# A helical minibinder against a pentapeptide repeat protein

The target is a pentapeptide repeat-containing protein from Actinomycetes, and the sequence used may be a single domain of it. The site consists mostly of loops, where charged side chains lie among exposed hydrophobic ones.

Target sequence: MGGELPAIRATATDPADTLVHMTTPLTARQRLAALHHYAAVNGEDFTGQNLASARMSRLRFTRCSFIGADLRHATLDGCRFKFCDLSGADLRGASLREVSLAGCDLRGADLRDTDLTGARIGSVNTGMPPLGRTDVTGARFEGASLRNIQAEGVIGWLPGHDGSE

The binder has 76 residues, with two helices followed by a loop.

Starting binder: MSKKELLTEDEKKELWKIAEKYWLEYAKLKKEARKTKDKEEKRKLIKEAFEVVHKYEKVKEEILSRGGDFNGDAKQ

Structure prediction before any mutation:
């Protein structure tokens, strides 16, 4: 059941006194669920964090680590990730509709059974060409919905002489 | 300060060289982090890489805001 709570209005800011009834620090999942759409999340380290089923839609992540994080069944629709490291992350069953990835590392990530409909993973503004391409080498996509995906220039997407070497 | 709203072509070239230096350092740090097995050392390398790519982004923002391509406004 989720009771993803409606962001109990963590009062849009997080001064300590607005959280006085909580004696325990919020989990990463709780903090992300409290953010407004399009909020910027910069430089945060979620390495190995349990973000399963997290509700994180329409957030903008820059320079965040999700290395080895558990993102199974997370809702990431409409997020933008720039220079983020998702290598080895477990994204099985996550919803990634219309996400944008720019210069991200997804090497070895598990994207089985994800919904990547409309995602833009290879054609967004990245760092310096050609070095700013998202890398999905070794990532797994079995069962993923790839309808309308834009993956032009993604490293590790299509080997061979179809222009992806 | 409106006297330096736009960069000359030479200034853009110099700033792009600086951005390229940071980008290459970022790539080097990420490659090193991928090879590192110790969790604490790996996290340290990733943090350093993020700091370097942040510097790259700042230089890139300077070029875009003063390059005069679409509006010269870099705040967005």
């Amino acid at each position: 059941m989720g009771g993803e709570l409606p962001a109990i209005r963590a009062t849009a800011t997080d001064p300590a006194d607005t959280l006085v009834h909580m004696t325990t620090p919020l989990t990463a999942r709780q903090r992300l669920a409290a953010l407004h759409h399009y909020a910027a999340v910069n430089g945060e380290d979620f390495t190995g964090q349990n973000l399963a089923s997290a509700r994180m839609s329409r957030l903008r992540f820059t320079r965040c680590s999700f290395i080895g994080a558990d993102l199974r069944h997370a809702t990431l629709d409409g997020c933008r990730f720039k220079f983020c490291d998702l290598s080895g992350a477990d994204l099985r069953g996550a919803s990634l509709r219309e996400v944008s990835l720019a210069g991200c590392d997804l090497r070895g990530a598990d994207l089985r059974d994800t919904d990547l409909t409309g995602a833009r993973i290879g054609s967004v503004n990245t760092g310096m060409p050609p070095l700013g391409r998202t890398d999905v080498t070794g990532a797994r996509f079995e069962g993923a919905s790839l309808r309308n995906i834009q993956a032009e220039g993604v490293i590790g997407w299509l080997p061979g002489h179809d222009g992806s070497e | 300060m409106s006297k330096k709203e736009l960069l000359t072509e030479d200034e853009k070239k110099e700033l792009w060289k600086i951005a390229e230096k940071y980008w290459l350092e970022y790539a080097k740090l990420k490659k090193e982090a991928r090879k590192t097995k110790d969790k604490e050392e790996k996290r340290k390398l990733i943090k350093e890489a993020f700091e370097v790519v942040h510097k790259y982004e700042k230089v890139k923002e300077e070029i875009l805001s003063r390059g005069g391509d679409f509006n010269g406004d870099a705040k967005q």

All structures here are computed, and each outcome comes from evaluating a predicted interface, not from a measurement. Substitutions always refer to the binder. Each candidate is compared with the parent, the best design at that point.

## Helix 2 beside target Lys82

The substitution p.Glu57Asp is predicted to boost binding greatly, and this candidate becomes the parent. Binder Glu57 forms salt bridges with target Arg63 and Lys82 and rests against target Phe83. Aspartate, one methylene shorter, gives up the arginine but keeps the other two partners. Elsewhere, binder Phe50 gains target Asp85, binder Tyr56 gains target Leu131, and binder Glu20 moves from target Met128 to Leu131. The shorter acid may let the surrounding interface settle more favorably.

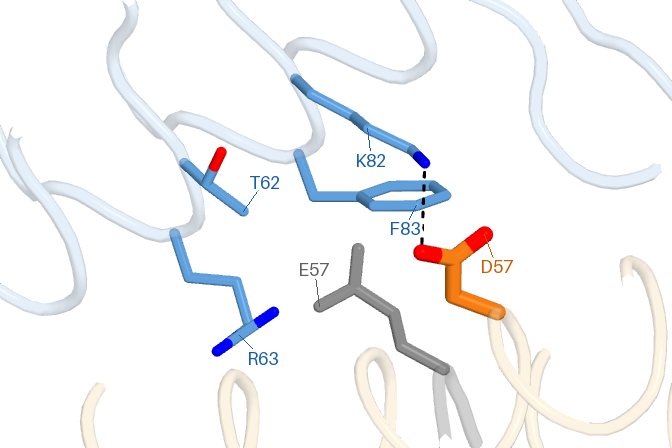
Close-up of p.Glu57Asp, with the old side chain gray, the new one orange, and target residues including Arg63, Lys82 and Phe83 blue. The close-ups each come from a single predicted structure, whose polar contacts are dashed; only those that persist from model to model count as bonds in the text.

With p.Asp57Ile, predicted binding is sharply reduced, so the parent stays. The candidate cannot be placed reliably on the target, leaving its contacts unknown. Isoleucine cannot replace the salt bridge to target Lys82, which suggests that hydrophobic contact with target Phe83 is not enough here.

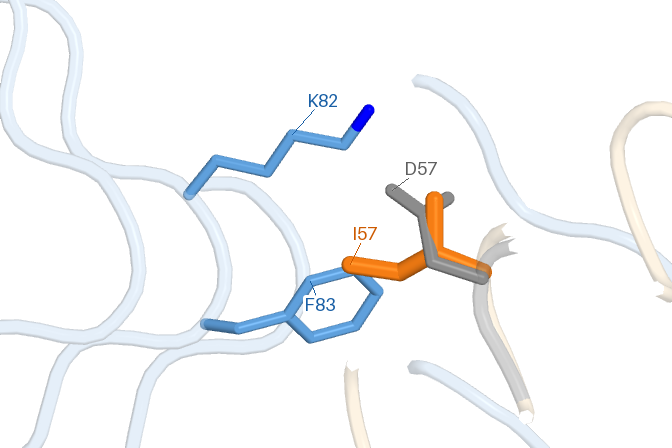
The p.Asp57Ile candidate laid onto the parent's pose, beside target Lys82 and Phe83.

## The helices against the charged loops

The p.Arg34Tyr candidate scores far below the parent and is dropped. Binder Arg34, in helix 1, lies against target Arg107 despite their like charges. Tyrosine removes that apparent repulsion, yet no dependable complex emerges. The flexible arginine may fit better than a rigid ring, or its charge may complement the nearby target Asp85 and Asp105.

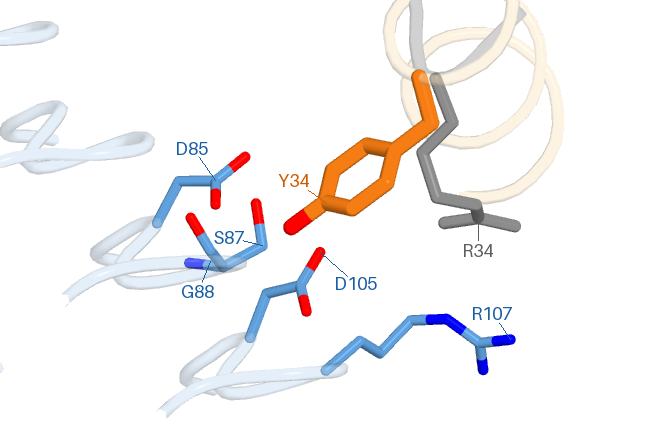
The p.Arg34Tyr candidate overlaid on the parent's pose, near target Asp85, Asp105 and Arg107.

In helix 2, p.Phe50Asn is expected to give a much weaker binder and is not kept. Binder Phe50 spreads its ring across target Arg63, Cys64, Ser65 and Asp85. The asparagine candidate's placement is uncertain, but a small polar amide probably cannot cover that surface. Even polar loops offer backbone and side-chain carbons for an aromatic ring to bury.

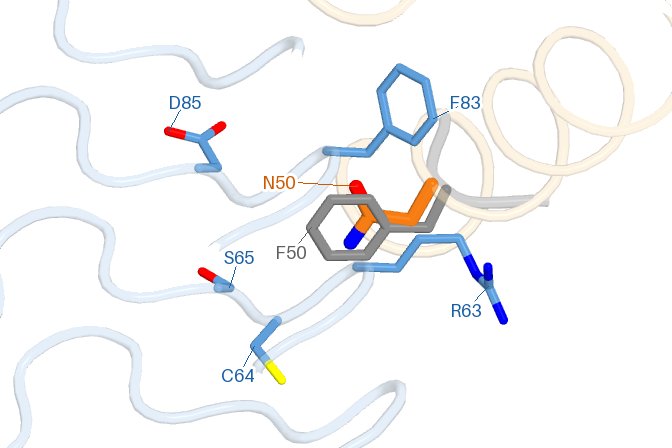
The p.Phe50Asn candidate in the parent's pose, with target Arg63, Cys64, Ser65 and Asp85.

## Around target Phe83 and the Met128 loop

Combining p.Ile46His/p.Tyr56Leu/p.Lys60Ser is predicted to diminish binding greatly, and the parent stands. Binder His46 keeps isoleucine's contact with target Ile67. Binder Leu56 still touches target Phe83 but exchanges target Leu131 and Gly132 for Met128. Binder Ser60 trades a hydrogen bond to target Asn125 for bonds to target Lys82 and the Thr126 backbone.

The whole binder also shifts: its Arg43 loses a salt bridge to target Asp45, and its Phe50 leaves target Arg63 and Cys64. These losses may outweigh the new contacts, although no single substitution can be blamed.

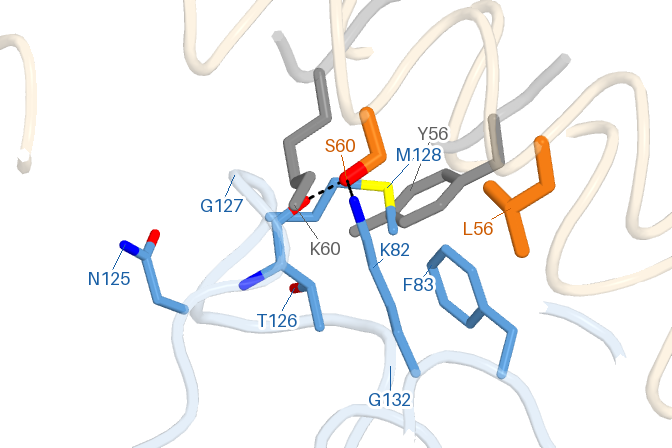
Close-up of p.Tyr56Leu/p.Lys60Ser among target Lys82, Phe83, Asn125, Thr126 and Met128.

In helix 1, p.Trp23Leu improves predicted binding and is carried forward. Binder Trp23 contacts target Phe83, Leu131 and Gly132, whereas leucine meets target Thr126, Met128 and Leu131. The binder repositions, bringing its Glu20 and Leu24 onto target Met128 in place of its Trp16, and its Tyr26 onto target Phe83. A compact aliphatic side chain seems to let this helix fit more snugly around the methionine.

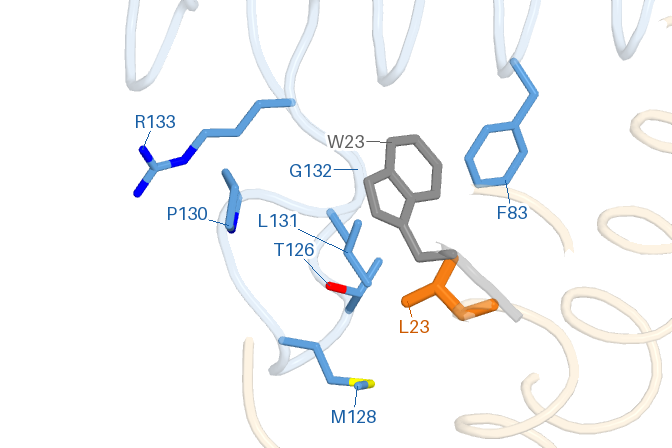
The p.Trp23Leu substitution with target Phe83, Thr126, Met128 and Leu131.

At the same position, p.Leu23Tyr scores far below the parent, so leucine remains. Tyrosine touches target Leu131 and Gly132, much as tryptophan does, and the pose moves again. Binder Trp16 returns to target Met128, while binder Glu20, Leu24 and Tyr26 lose their new contacts. Both aromatic residues therefore appear to hold helix 1 in a less favorable arrangement.

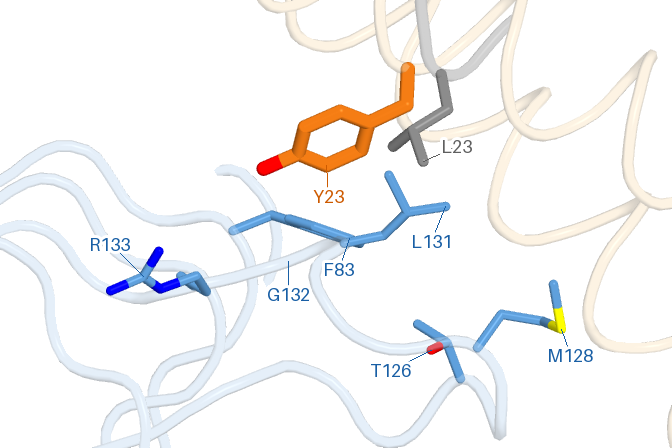
The p.Leu23Tyr substitution with target Thr126, Met128, Leu131 and Gly132.

Predicted binding is reduced by p.Lys60Ser alone, and the candidate is set aside. In this parent, binder Lys60 donates a hydrogen bond to the backbone of target Asn125. Serine makes no lasting contact, presumably because it is too short to reach from this pose. The hydrogen bond between binder His54 and target Arg63 also disappears.

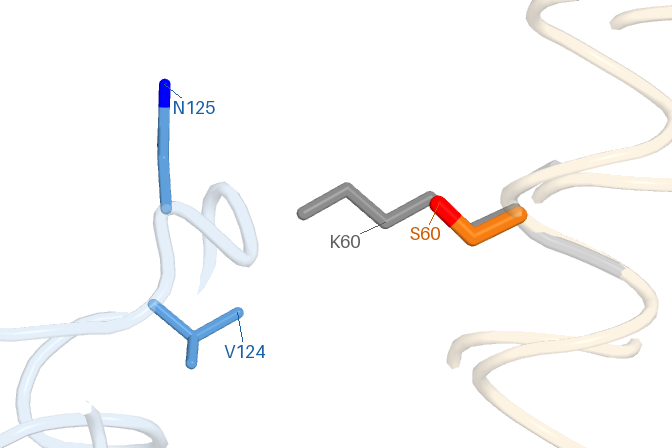
Close-up of p.Lys60Ser beside target Val124 and Asn125.

## The helix faces and the binder's trailing loop

With p.Glu20Lys/p.Asp57Glu/p.Phe70Val, predicted binding is essentially unchanged, and the parent is retained. Binder Lys20 leans on target Met128 as glutamate does. Binder Glu57 regains the salt bridge to target Arg63, while binder Val70 loses phenylalanine's faint contact with target Asn125 and Thr126. The extra salt bridge brings no net benefit in this combination.

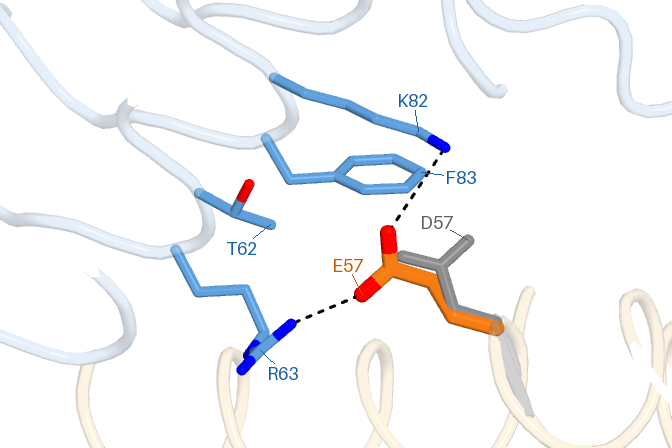
The p.Asp57Glu substitution with target Arg63, Lys82 and Phe83.

The candidate p.Asp10Glu/p.Asp57Glu/p.Asp73Ile scores about level with the parent and is not adopted. Neither acid at binder position 10 engages the target steadily. Nor does binder Ile73, which replaces an aspartate that grazes target Asn125. Binder Glu57 again pairs with target Arg63 and Lys82, while binder His54 loses its hydrogen bond to that arginine. The large advantage of aspartate at position 57 is not evident in either combination, so it may depend on the pose or be masked by the accompanying substitutions.

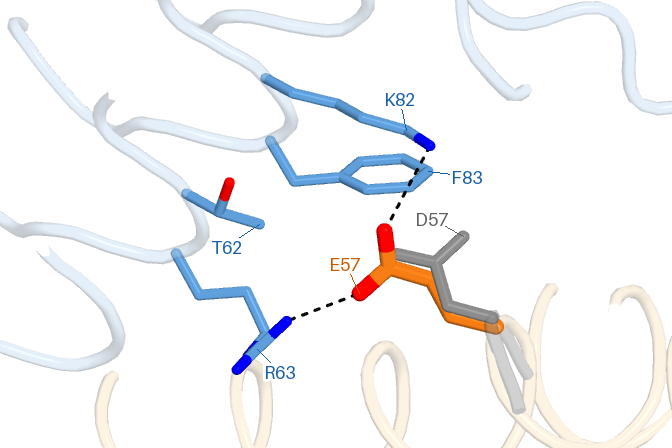
Close-up of p.Asp57Glu facing target Thr62, Arg63, Lys82 and Phe83.

Taken alone, p.Glu20Lys leaves predicted binding about the same, and the parent stays. Both side chains touch target Met128. Since reversing the charge matters so little, the contact probably relies on the methylene groups they have in common.

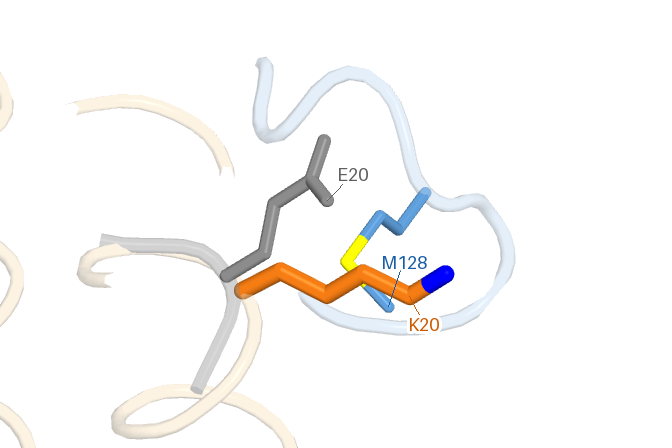
The p.Glu20Lys substitution next to target Met128.

Along helix 2, p.His54Trp/p.Tyr56Ser/p.Lys60Ile is expected to make a far weaker binder and is discarded. In the parent, binder His54 hydrogen-bonds to target Arg63, binder Tyr56 lies on target Phe83, and binder Lys60 reaches the backbone of target Asn125. The candidate adds bulk at the first position, removes a ring at the second and an amine at the third. Without a trustworthy pose, the share of each in the loss is unclear.

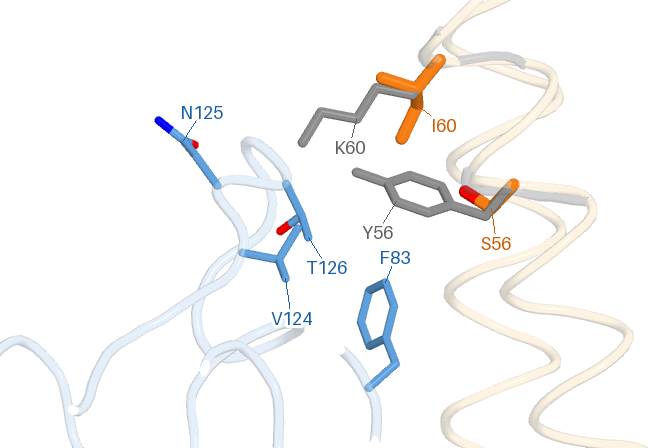
The p.Tyr56Ser/p.Lys60Ile substitutions laid onto the parent's pose, near target Phe83, Asn125 and Thr126.

In the binder's loop, p.Phe70Val has no appreciable effect on predicted binding and is not taken forward on its own. Phenylalanine only brushes target Asn125 and Thr126, and valine makes no persistent contact, so there is apparently little to lose.

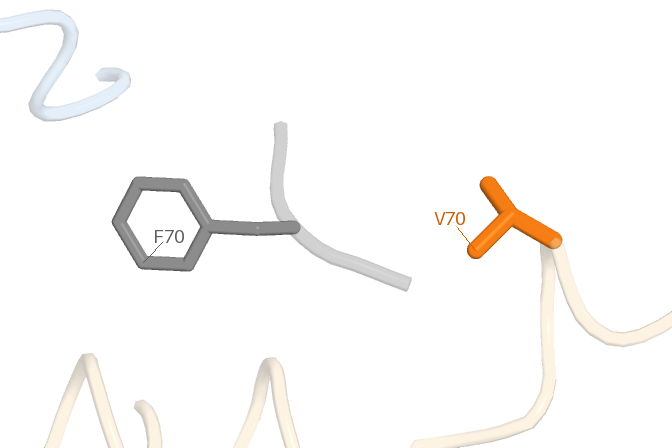
Close-up of p.Phe70Val, with the parent laid onto the candidate's pose and no target residue near enough to draw.

Together, p.Glu20Lys/p.Phe70Val/p.Asp73Ile are predicted to boost binding, and all three enter the parent. Binder Lys20 stays on target Met128, and the loop now engages: binder Val70 meets target Thr126 and Gly127, and binder Ile73 meets target Met128. Binder Tyr56 leaves target Phe83 to lie against target Thr126 and hydrogen-bond to its backbone. Binder Ala27 takes over from Leu23 against target Leu131, and binder Tyr26 loses target Phe83.

Two aliphatic side chains may jointly let the binder's loop close onto the target's. The gain belongs to the combination, since the first two substitutions are neutral singly and the third is never tested alone.

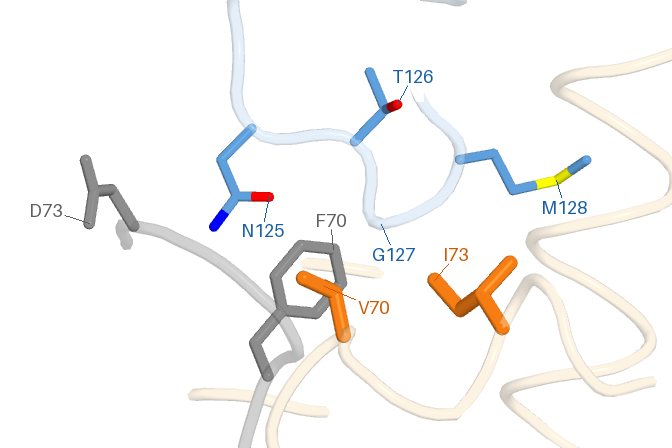
The p.Phe70Val/p.Asp73Ile substitutions with target Asn125, Thr126, Gly127 and Met128.

## Helix 1 facing target Met128 and Asp105

The p.Lys20Met candidate scores below the parent, which keeps its lysine. Methionine still touches target Met128, and binder Leu23 and Tyr26 regain target Leu131 and Phe83, respectively. However, binder Tyr56 loses its hydrogen bond, binder Val70 leaves target Gly127, and binder Ile73 leaves target Met128. A more hydrophobic residue here seems to unsettle the neighboring loop contacts.

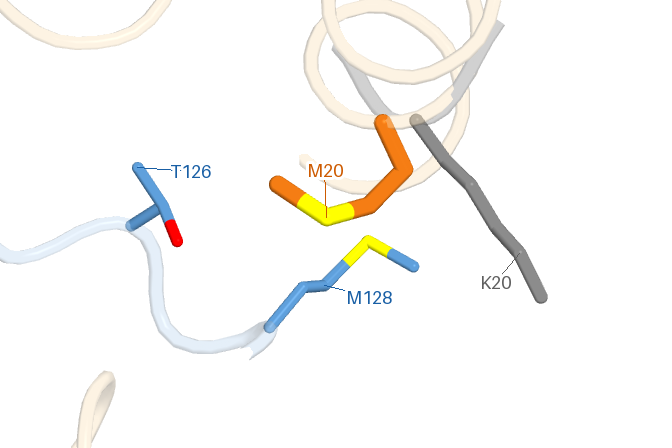
Close-up of p.Lys20Met with target Thr126 and Met128.

With p.Lys30Asn, predicted binding falls steeply, and lysine is retained. Binder Lys30 forms salt bridges with target Asp85 and Asp105. The asparagine candidate has no well-defined binding mode, plausibly because a short, neutral side chain lacks both the reach and the charge for this acidic pair.

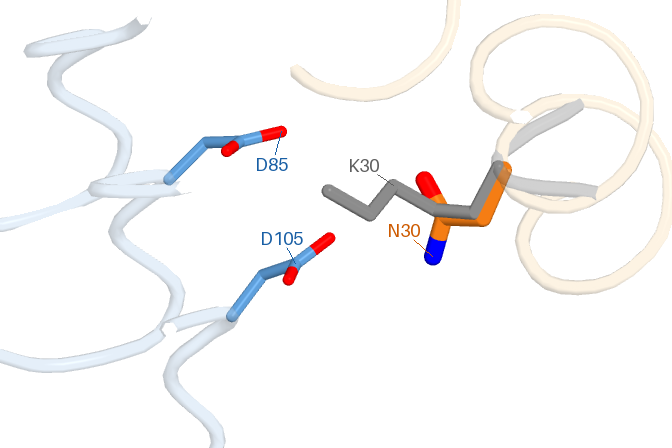
The p.Lys30Asn candidate superimposed on the parent's pose, beside target Asp85 and Asp105.

The substitution p.Leu24Ala is predicted to diminish binding severely and is left behind. Binder Leu24 is part of the cluster around target Met128. The candidate's orientation is unresolved, but trimming leucine to a methyl group would probably leave a gap in that hydrophobic cover.

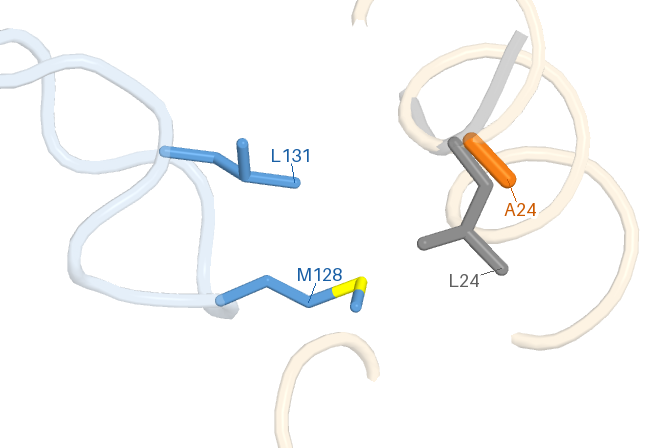
The p.Leu24Ala candidate in the parent's pose, near target Met128 and Leu131.

## The binder's loop at target Thr126

Predicted binding is about unchanged by p.Val70Ile, so valine stays. Isoleucine preserves the contacts with target Thr126 and Gly127 and adds target Asn125. The position appears to accept either branched side chain, with no clear benefit from the extra carbon.

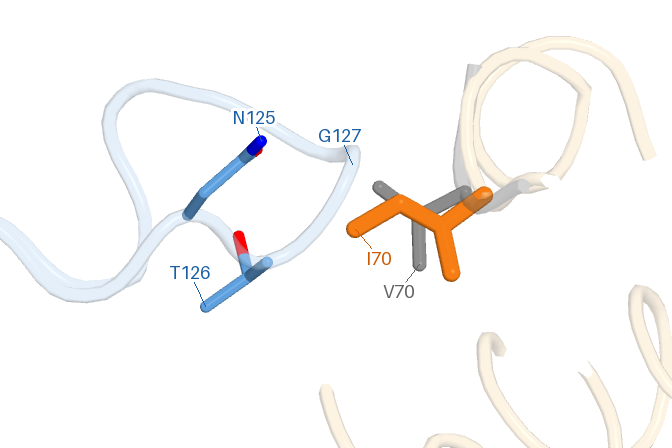
Close-up of p.Val70Ile with target Asn125, Thr126 and Gly127.

## The interface as a whole

The best design in the series carries p.Glu20Lys/p.Trp23Leu/p.Glu57Asp/p.Phe70Val/p.Asp73Ile. It is expected to be a much stronger binder than the starting design, and its interface is modelled with confidence.

Final binder: MSKKELLTEDEKKELWKIAKKYLLEYAKLKKEARKTKDKEEKRKLIKEAFEVVHKYDKVKEEILSRGGDVNGIAKQ

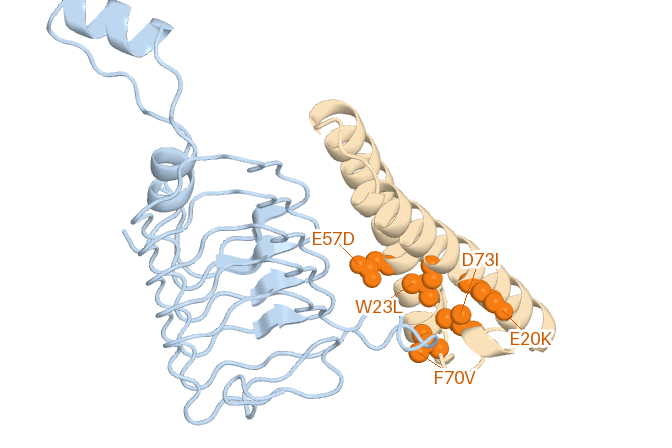
The final complex, with the target pale blue, the binder pale orange, and side chains that differ from the start as orange spheres.

The predictions favor aliphatic cover for the target loop from Thr126 to Met128. On the binder, that means leucines at 23 and 24, with valine or isoleucine at 70 alongside isoleucine at 73. With that loop engaged, lysine suits binder position 20 better than methionine.

They also favor binder Lys30 against target Asp85 and Asp105, a broad ring at binder position 50, and the long hydrogen-bond donor of binder Lys60. Binder position 57 calls for an acid facing target Lys82, with aspartate the better-supported choice. Binder Arg34 is preferred to tyrosine despite its like-charged neighbor. Binder Arg43, Ile46, Val53, His54 and Tyr56 supply further contacts, though none is tested individually.

The computed outcomes argue against tryptophan or tyrosine at binder position 23, isoleucine at 57, and small replacements at 24, 30, 50 or 60. They favor judging each substitution by the whole interface, because an added contact can bring nothing, and substitutions that are neutral alone can be part of a better combination.